Our target is a DUF5615 domain-containing protein from Halococcus.

Here is its sequence: MAYRILCDENVDPHTVQYLEREGHEAIHVGQALALGVDDHEVAAYAHENEMVILTNDTDFLDPSLHPDRTVLFYTNNRIPAYELAALVAELTEYYPSQNDLPDELYLAEKNG

And here is the starting binder: QPRPLTAEEQAIYEEVKARLEERLAEVRAEGDTARVRIKAAELLTALHKAERGRKRGISAELFRLHRRYVQ

Predicted structure:
């Protein structure tokens, strides 16, 4: 039921706490690795640790980064952290396990 | 960096984009429930992948999307 989420460098770090409040495991890449690591390293770390990547960087849609990655992405870099976490929380009603998630999924805001 | 699309690839991209936008409008007209937002999210994902395929010249992605959403 709970997802294991790796928040990419540009994700608001407060998102971690909101995700945890929603029942997920979460860590920011700045804490798990370091800031400035390349996308290949982020994807490899996520795969090795069975994590779903949360990012606003559409370069993560590139399958050449890692063949077996799961990416939740958004495009509004001003989205409030609590709202981003709420979008992730809604997914569990339709994807009960993170293994049910498609390889990539856009997190659409209510108002688009 | 980005590779220009062939005429065939550009036509495929345009068909995919038009079909996805049409379907997205239909889905959004259904309301504003979590179920509708999930359906829209899947279509928006496909639109983002189509745009990336267009920008990067990834013909395989464009043809896959065309098969799934247009055919």
């Amino acid at each position: 039921m709970a997802y294991r989420i790796l928040c990419d460098e540009n994700v608001d770090p407060h998102t971690v706490q909101y995700l945890e409040r929603e029942g997920h495991e979460a860590i920011h890449v700045g804490q798990a690795l370091a800031l400035g690591v390349d996308d290949h390293e982020v994807a490899a770390y996520a795969h090795e640790n069975e994590m779903v990547i949360l990012t606003n960087d559409t370069d993560f849609l590139d399958p050449s980064l890692h063949p077996d990655r799961t990416v939740l992405f958004y495009t509004n870099n001003r989205i409030p952290a609590y709202e981003l976490a709420a979008l992730v929380a809604e997914l569990t009603e339709y994807y009960p396990s993170q293994n049910d998630l498609p390889d990539e999924l856009y997190l659409a805001e209510k108002n688009g | 960096q980005p590779r220009p699309l062939t005429a065939e690839e550009q036509a495929i991209y345009e068909e995919v984009k038009a079909r996805l936008e049409e379907r997205l409008a239909e889905v959004r007209a259904e309301g504003d429930t979590a179920r509708v937002r999930i359906k829209a999210a899947e279509l928006l994902t496909a639109l983002h992948k189509a745009e990336r395929g267009r920008k990067r010249g990834i013909s395989a992605e464009l043809f896959r999307l065309h098969r799934r959403y247009v055919q």

Every structure and binding effect we discuss is a computed prediction; nothing has been measured.

With p.His48Phe in place, our first mutant is predicted to bind better than the starting design. In the binder's second helix, His48 rests against the target's Phe73 and Tyr106. Phenylalanine keeps both and adds Thr75, so a more hydrophobic ring seems to suit this patch. Elsewhere, binder Ala34 picks up target Tyr94, while binder Thr45 loses target Leu105. This mutant becomes the parent sequence, the best so far, which we build on and compare against.

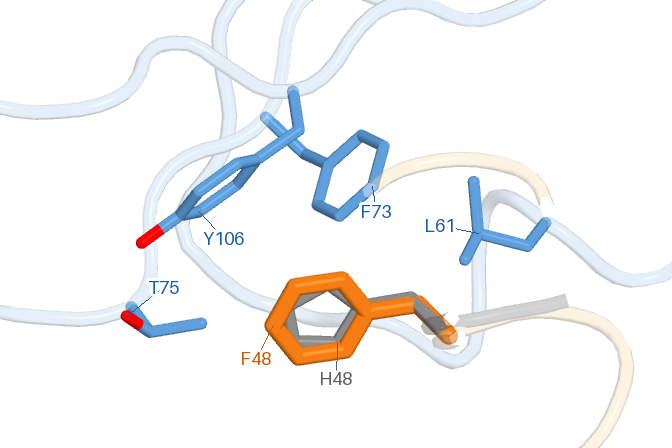
Here is p.His48Phe, with the old side chain gray, the new one orange, and target Leu61, Phe73, Thr75 and Tyr106 blue. Here and below, any dashes link polar atoms that lie close in one sampled model; the text counts only contacts that most of the models share.

The binder with p.His66Phe is expected to bind far less avidly than the parent sequence. His66, in the third helix, makes no lasting target contact, yet the mutant has no reliable bound arrangement. The contacts don't explain this.

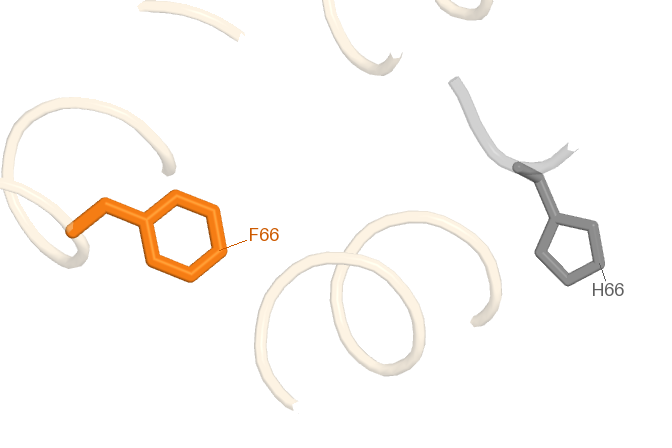
We see p.His66Phe overlaid on the parent's pose, with no target residue nearby.

Checked computationally, p.Arg37Leu looks like a large downgrade. In the second helix, Arg37 forms a salt bridge with target Glu90 and lies against target Lys110, despite their like charges. Leucine removes that repulsion but also the bridge, and the mutant cannot be placed with confidence. The bridge may matter more.

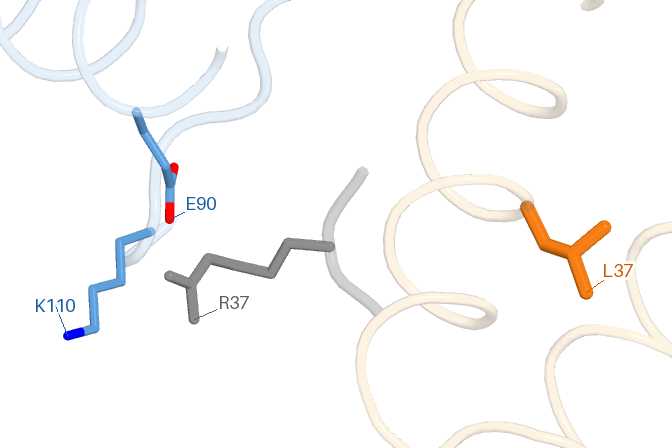
This overlay on the parent's pose shows p.Arg37Leu with target Glu90 and Lys110.

For p.Ile38Ser, the prediction is a major setback. The binder's Ile38 nestles against target Tyr94 and Tyr95, whereas serine yields no convincing complex. A small polar side chain probably cannot cover those rings.

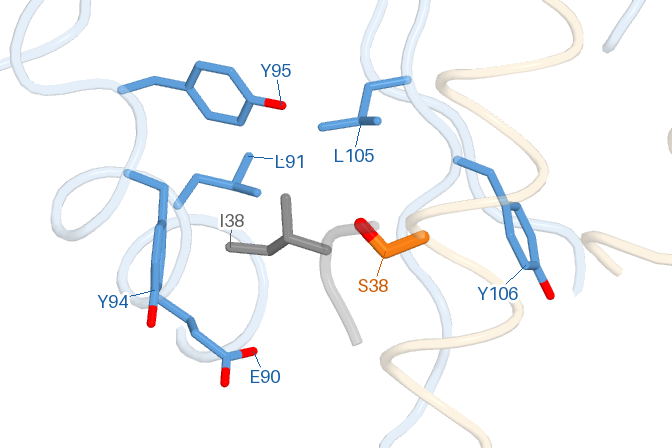
Here p.Ile38Ser is overlaid among target Leu91, Tyr94, Tyr95 and Leu105.

By prediction, p.Arg37Ala probably impairs binding severely. Alanine cannot pair with target Glu90 and offers little surface to Lys110, and the binder's placement becomes uncertain. Since leucine fares similarly, arginine's charge and reach are the likely missing ingredients.

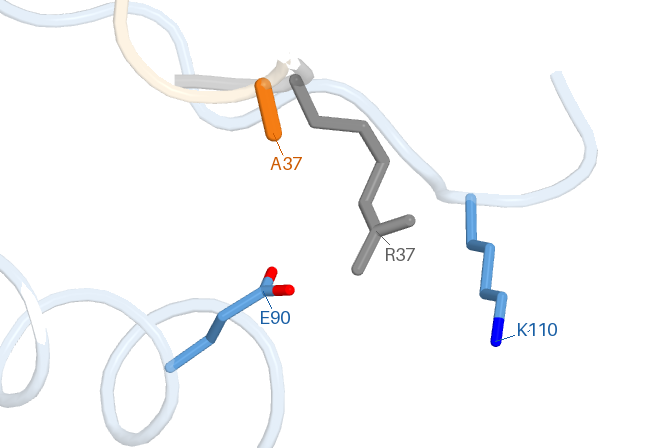
We see p.Arg37Ala overlaid beside target Glu90 and Lys110.

The p.Arg35Ser mutant is modelled to bind about as tightly as the parent sequence. Arg35, in the second helix, leans on target Tyr94 and shares a backbone hydrogen bond with it. Serine only grazes that tyrosine, so these contacts appear dispensable. We keep the parent.

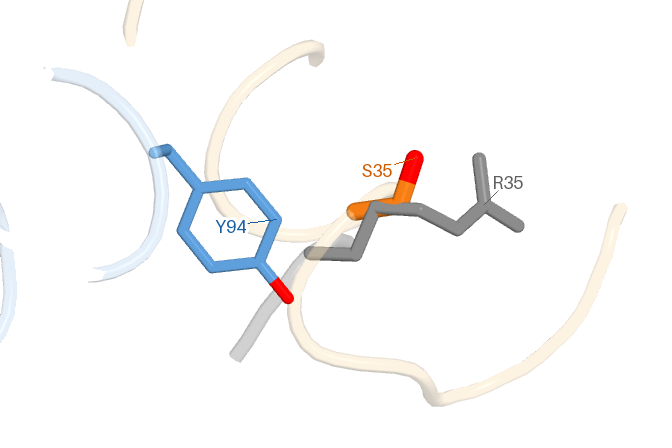
This is p.Arg35Ser beside target Tyr94.

With p.Arg35Phe in place, predicted binding is about the same. Phenylalanine preserves both interactions with target Tyr94, and binder Thr45 regains target Leu105, without evident benefit. Position 35 seems tolerant of very different side chains, and arginine stays.

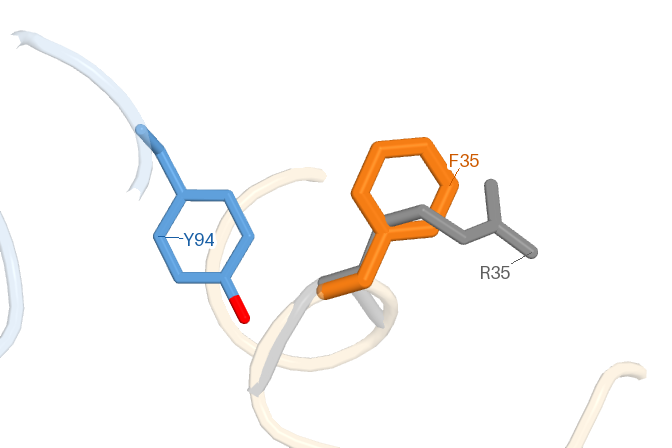
This is p.Arg35Phe beside target Tyr94.

We expect the binder with p.Phe48Met to bind much less avidly than the parent sequence. Phe48 sits against target Phe73, Thr75 and Tyr106, but with methionine no dependable binding mode emerges. Methionine is hydrophobic yet flexible, which suggests that a rigid, flat ring matters here.

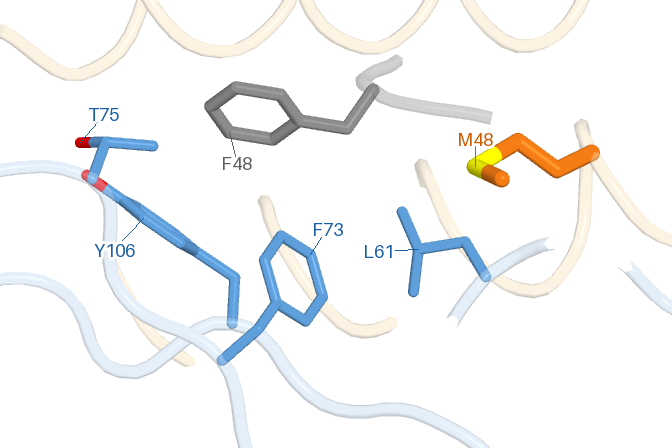
The overlay shows p.Phe48Met with target Leu61, Phe73, Thr75 and Tyr106.

In the computed comparison, p.Glu42Val looks like an upgrade. Glu42, in the second helix, hydrogen-bonds to target Tyr95, while valine only brushes Tyr95 and Leu105. Binder Ile38 gains contact with target Leu91, and binder Arg52 loses its salt bridge to target Asp62. Perhaps removing a charge beside a hydrophobic patch outweighs the lost bonds. We carry Val42 forward.

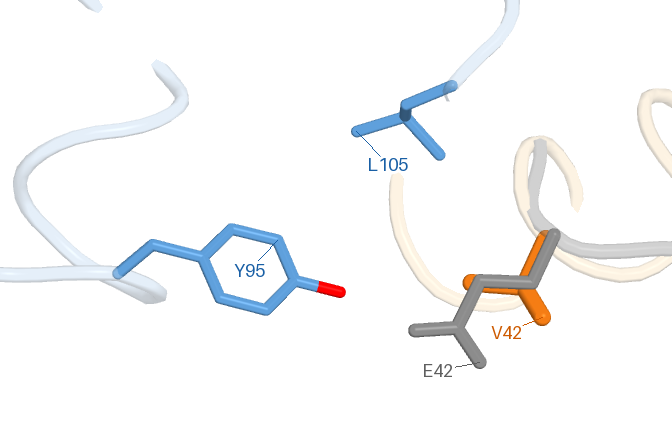
Here is p.Glu42Val with target Tyr95 and Leu105.

The predicted verdict on p.Lys39Pro is a large setback. The binder's Lys39 hardly meets target Tyr94, yet the mutant has no trustworthy position on the target. Proline lacks the backbone amide hydrogen that a helix uses, so it may distort the second helix.

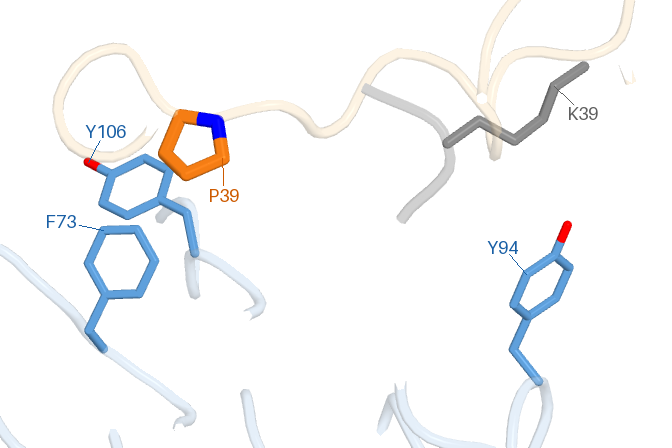
We see p.Lys39Pro overlaid with target Phe73, Tyr94 and Tyr106.

The substitution p.Phe48Asp is predicted to impair binding sharply. In this parent, Phe48 contacts target Phe73 and Thr75; with aspartate, the complex is poorly defined. A short, charged side chain is presumably a poor match for that largely nonpolar surface.

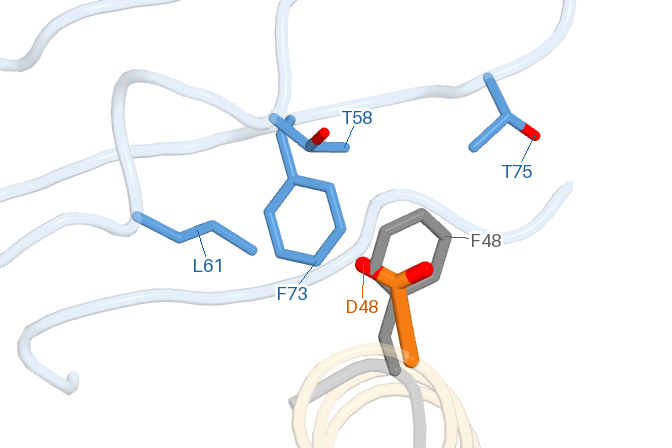
Here p.Phe48Asp is overlaid among target Thr58, Leu61, Phe73 and Thr75.

The p.Lys49Ser mutant is computed to bind far less tightly than the parent sequence. Lys49, in the second helix, makes a salt bridge with target Glu104. Serine has neither the charge nor the length for it, which may be why no clear bound arrangement appears.

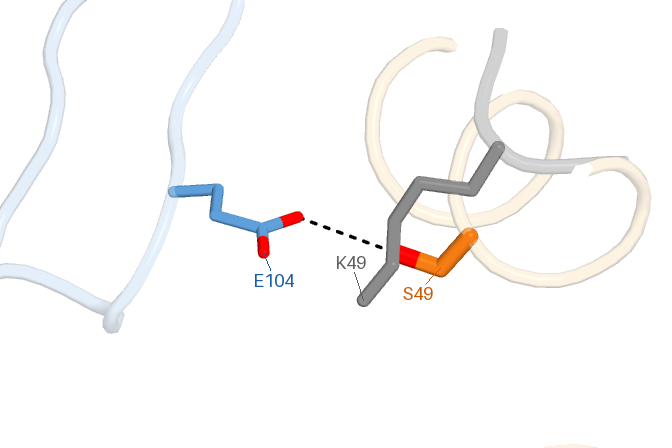
This is p.Lys49Ser with target Glu104.

With p.Ala41Gly in place, the binder is predicted to bind far better. Ala41, in the second helix, lightly touches target Leu105 and Tyr106; glycine skims those and Ala108. The larger changes lie elsewhere. Asp32, in a binder loop, gains a hydrogen bond to the backbone of target Asn111, binder Arg37 reaches target Ala108, and binder Arg52 recovers its bridge to target Asp62. Glycine usually costs helix stability, but losing the methyl group may let this helix settle closer. Gly41 joins the parent sequence.

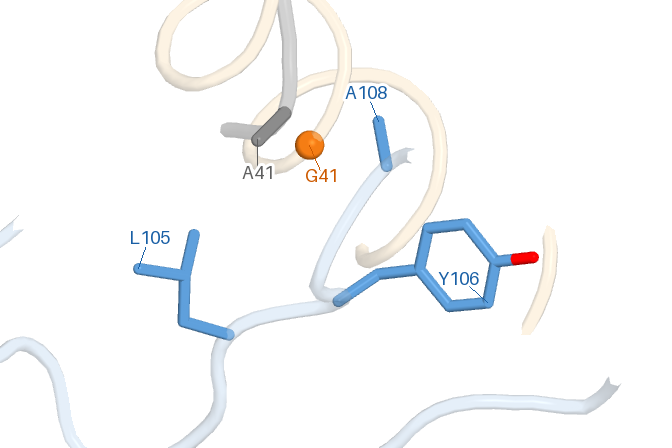
Here is p.Ala41Gly with target Leu105, Tyr106 and Ala108.

The binder with p.Leu44Tyr is expected to bind about as avidly as its parent. Leu44, one helical turn along, rests on target Tyr106. Tyrosine keeps that contact and adds Ala108, while binder Arg28 gains a hydrogen bond to target Asn111. Extra contacts need not bring an advantage, and we retain leucine.

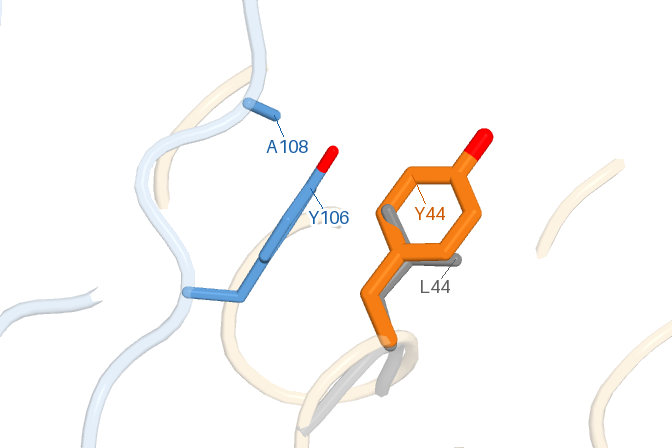
We see p.Leu44Tyr with target Tyr106 and Ala108.

Once modelled, p.Thr45Phe looks like a steep downgrade. The binder's Thr45 fits against target Phe73 and Glu104 and hydrogen-bonds to the backbone of Tyr106. The mutant finds no credible fit, probably because phenylalanine lacks the hydroxyl and crowds a snug site.

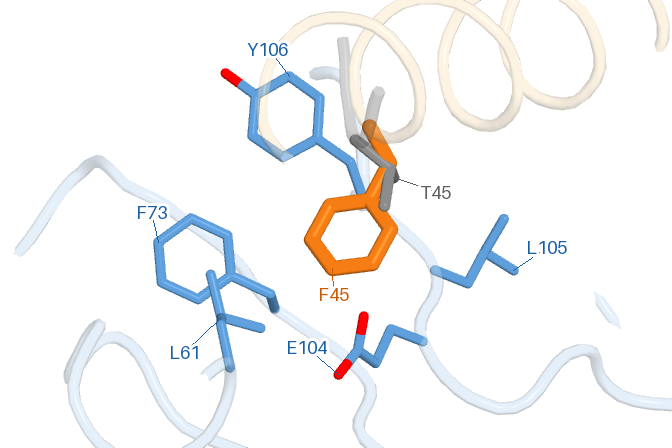
This is p.Thr45Phe among target Phe73, Glu104, Leu105 and Tyr106.

For p.Ile38Asn, the computed result is a severe setback. The binder's Ile38 now contacts target Leu91, Tyr94 and Tyr95, and asparagine leaves the binding mode unresolved. It is near isoleucine in size but polar like serine, so this patch appears to need a hydrophobic partner.

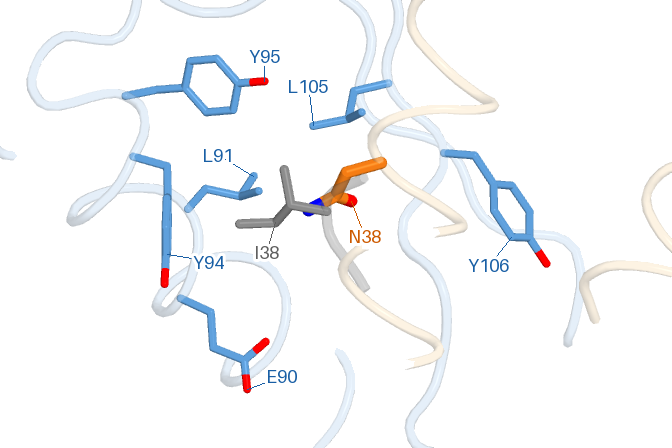
The overlay shows p.Ile38Asn with target Leu91, Tyr94, Tyr95 and Leu105.

The prediction is that p.Phe48Glu probably impairs binding. Phe48 now lies against target Thr58, Phe73, Thr75 and Tyr106. Glutamate keeps Thr58 and Phe73 and adds Leu61, but gives up Thr75 and Tyr106, and binder Arg52 loses its bridge to target Asp62. A flexible acid seems unable to stand in for the ring.

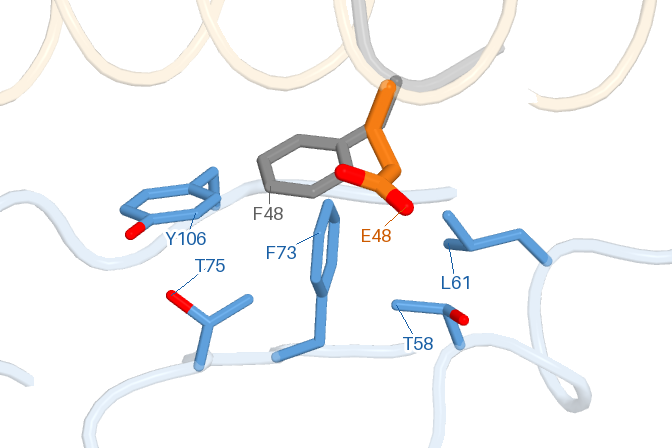
Here is p.Phe48Glu with target Thr58, Leu61, Phe73, Thr75 and Tyr106.

The p.Phe48Leu mutant is predicted to bind less tightly than the parent sequence. Of the ring's target partners, leucine holds only Phe73, and the bridge from binder Arg52 to target Asp62 again disappears. As with methionine, hydrophobicity alone looks insufficient.

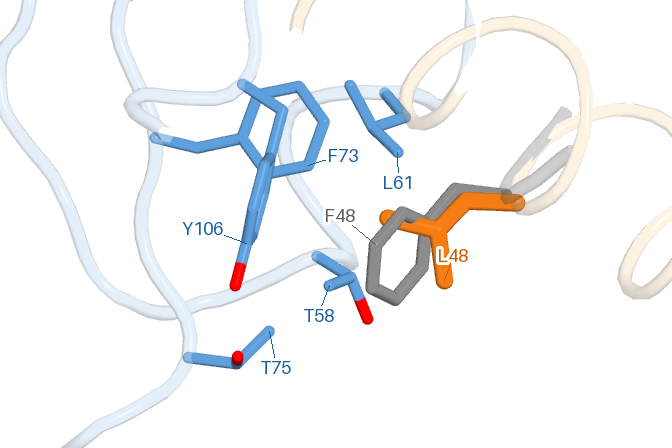
We see p.Phe48Leu with target Thr58, Leu61, Phe73, Thr75 and Tyr106.

With p.Phe48Tyr in place, modelled binding is about unchanged. Tyrosine retains target Thr58, Phe73, Thr75 and Tyr106, which suggests that the six-membered ring does the work and the hydroxyl adds little. Phenylalanine stays.

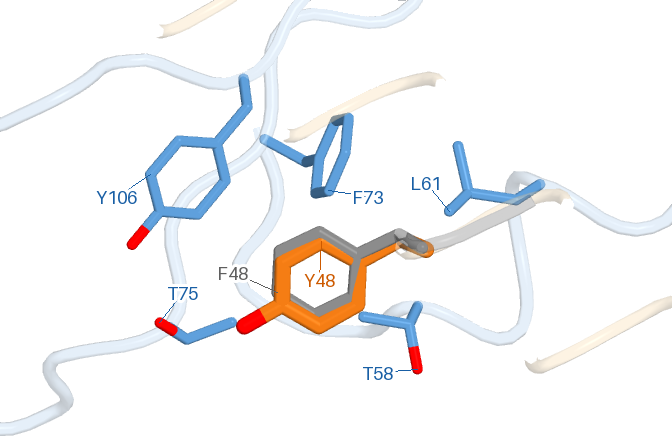
This is p.Phe48Tyr with target Thr58, Leu61, Phe73, Thr75 and Tyr106.

So our best design carries p.Ala41Gly, p.Glu42Val and p.His48Phe. It is predicted to bind far better than the start, with a confidently modelled interface.

Here is its sequence: QPRPLTAEEQAIYEEVKARLEERLAEVRAEGDTARVRIKAGVLLTALFKAERGRKRGISAELFRLHRRYVQ

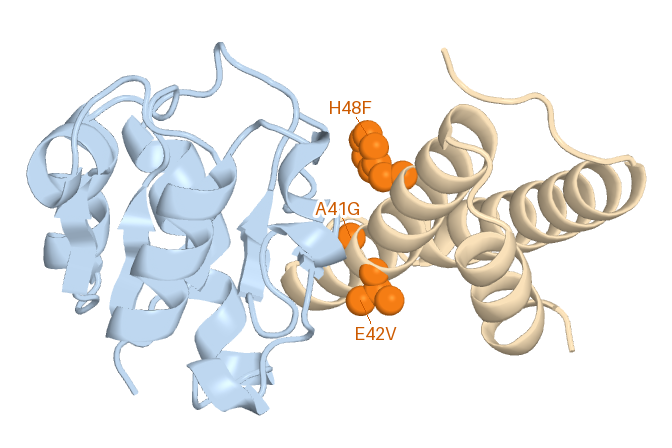
The whole complex shows the target in pale blue and the binder in pale orange, with side chains changed from the start as orange spheres.

What does this target want from a binder? The predictions favor a helix with a hydrophobic side chain like Ile38 against target Leu91, Tyr94 and Tyr95, and phenylalanine or tyrosine at 48 against target Phe73 and Tyr106. Between them, they favor tiny Gly41, valine over glutamate at 42, and compact Thr45 bonding to the target's backbone.

Around that core, they favor positive charges facing the target's acids: binder Arg37 with target Glu90, and binder Lys49 with target Glu104. Binder Arg52 and Arg56 also pair with target Asp59, and Arg52 with Asp62, though no mutant tests those arginines directly. Binder position 35 is permissive, and 44 accepts leucine or tyrosine.

The predictions argue against polar residues at 38, nonaromatic residues at 48, a bulky ring at 45, proline within the binding helix, and removing the charge at 37 or 49. They also disfavor phenylalanine at 66, so even a position away from the interface may not be free to change.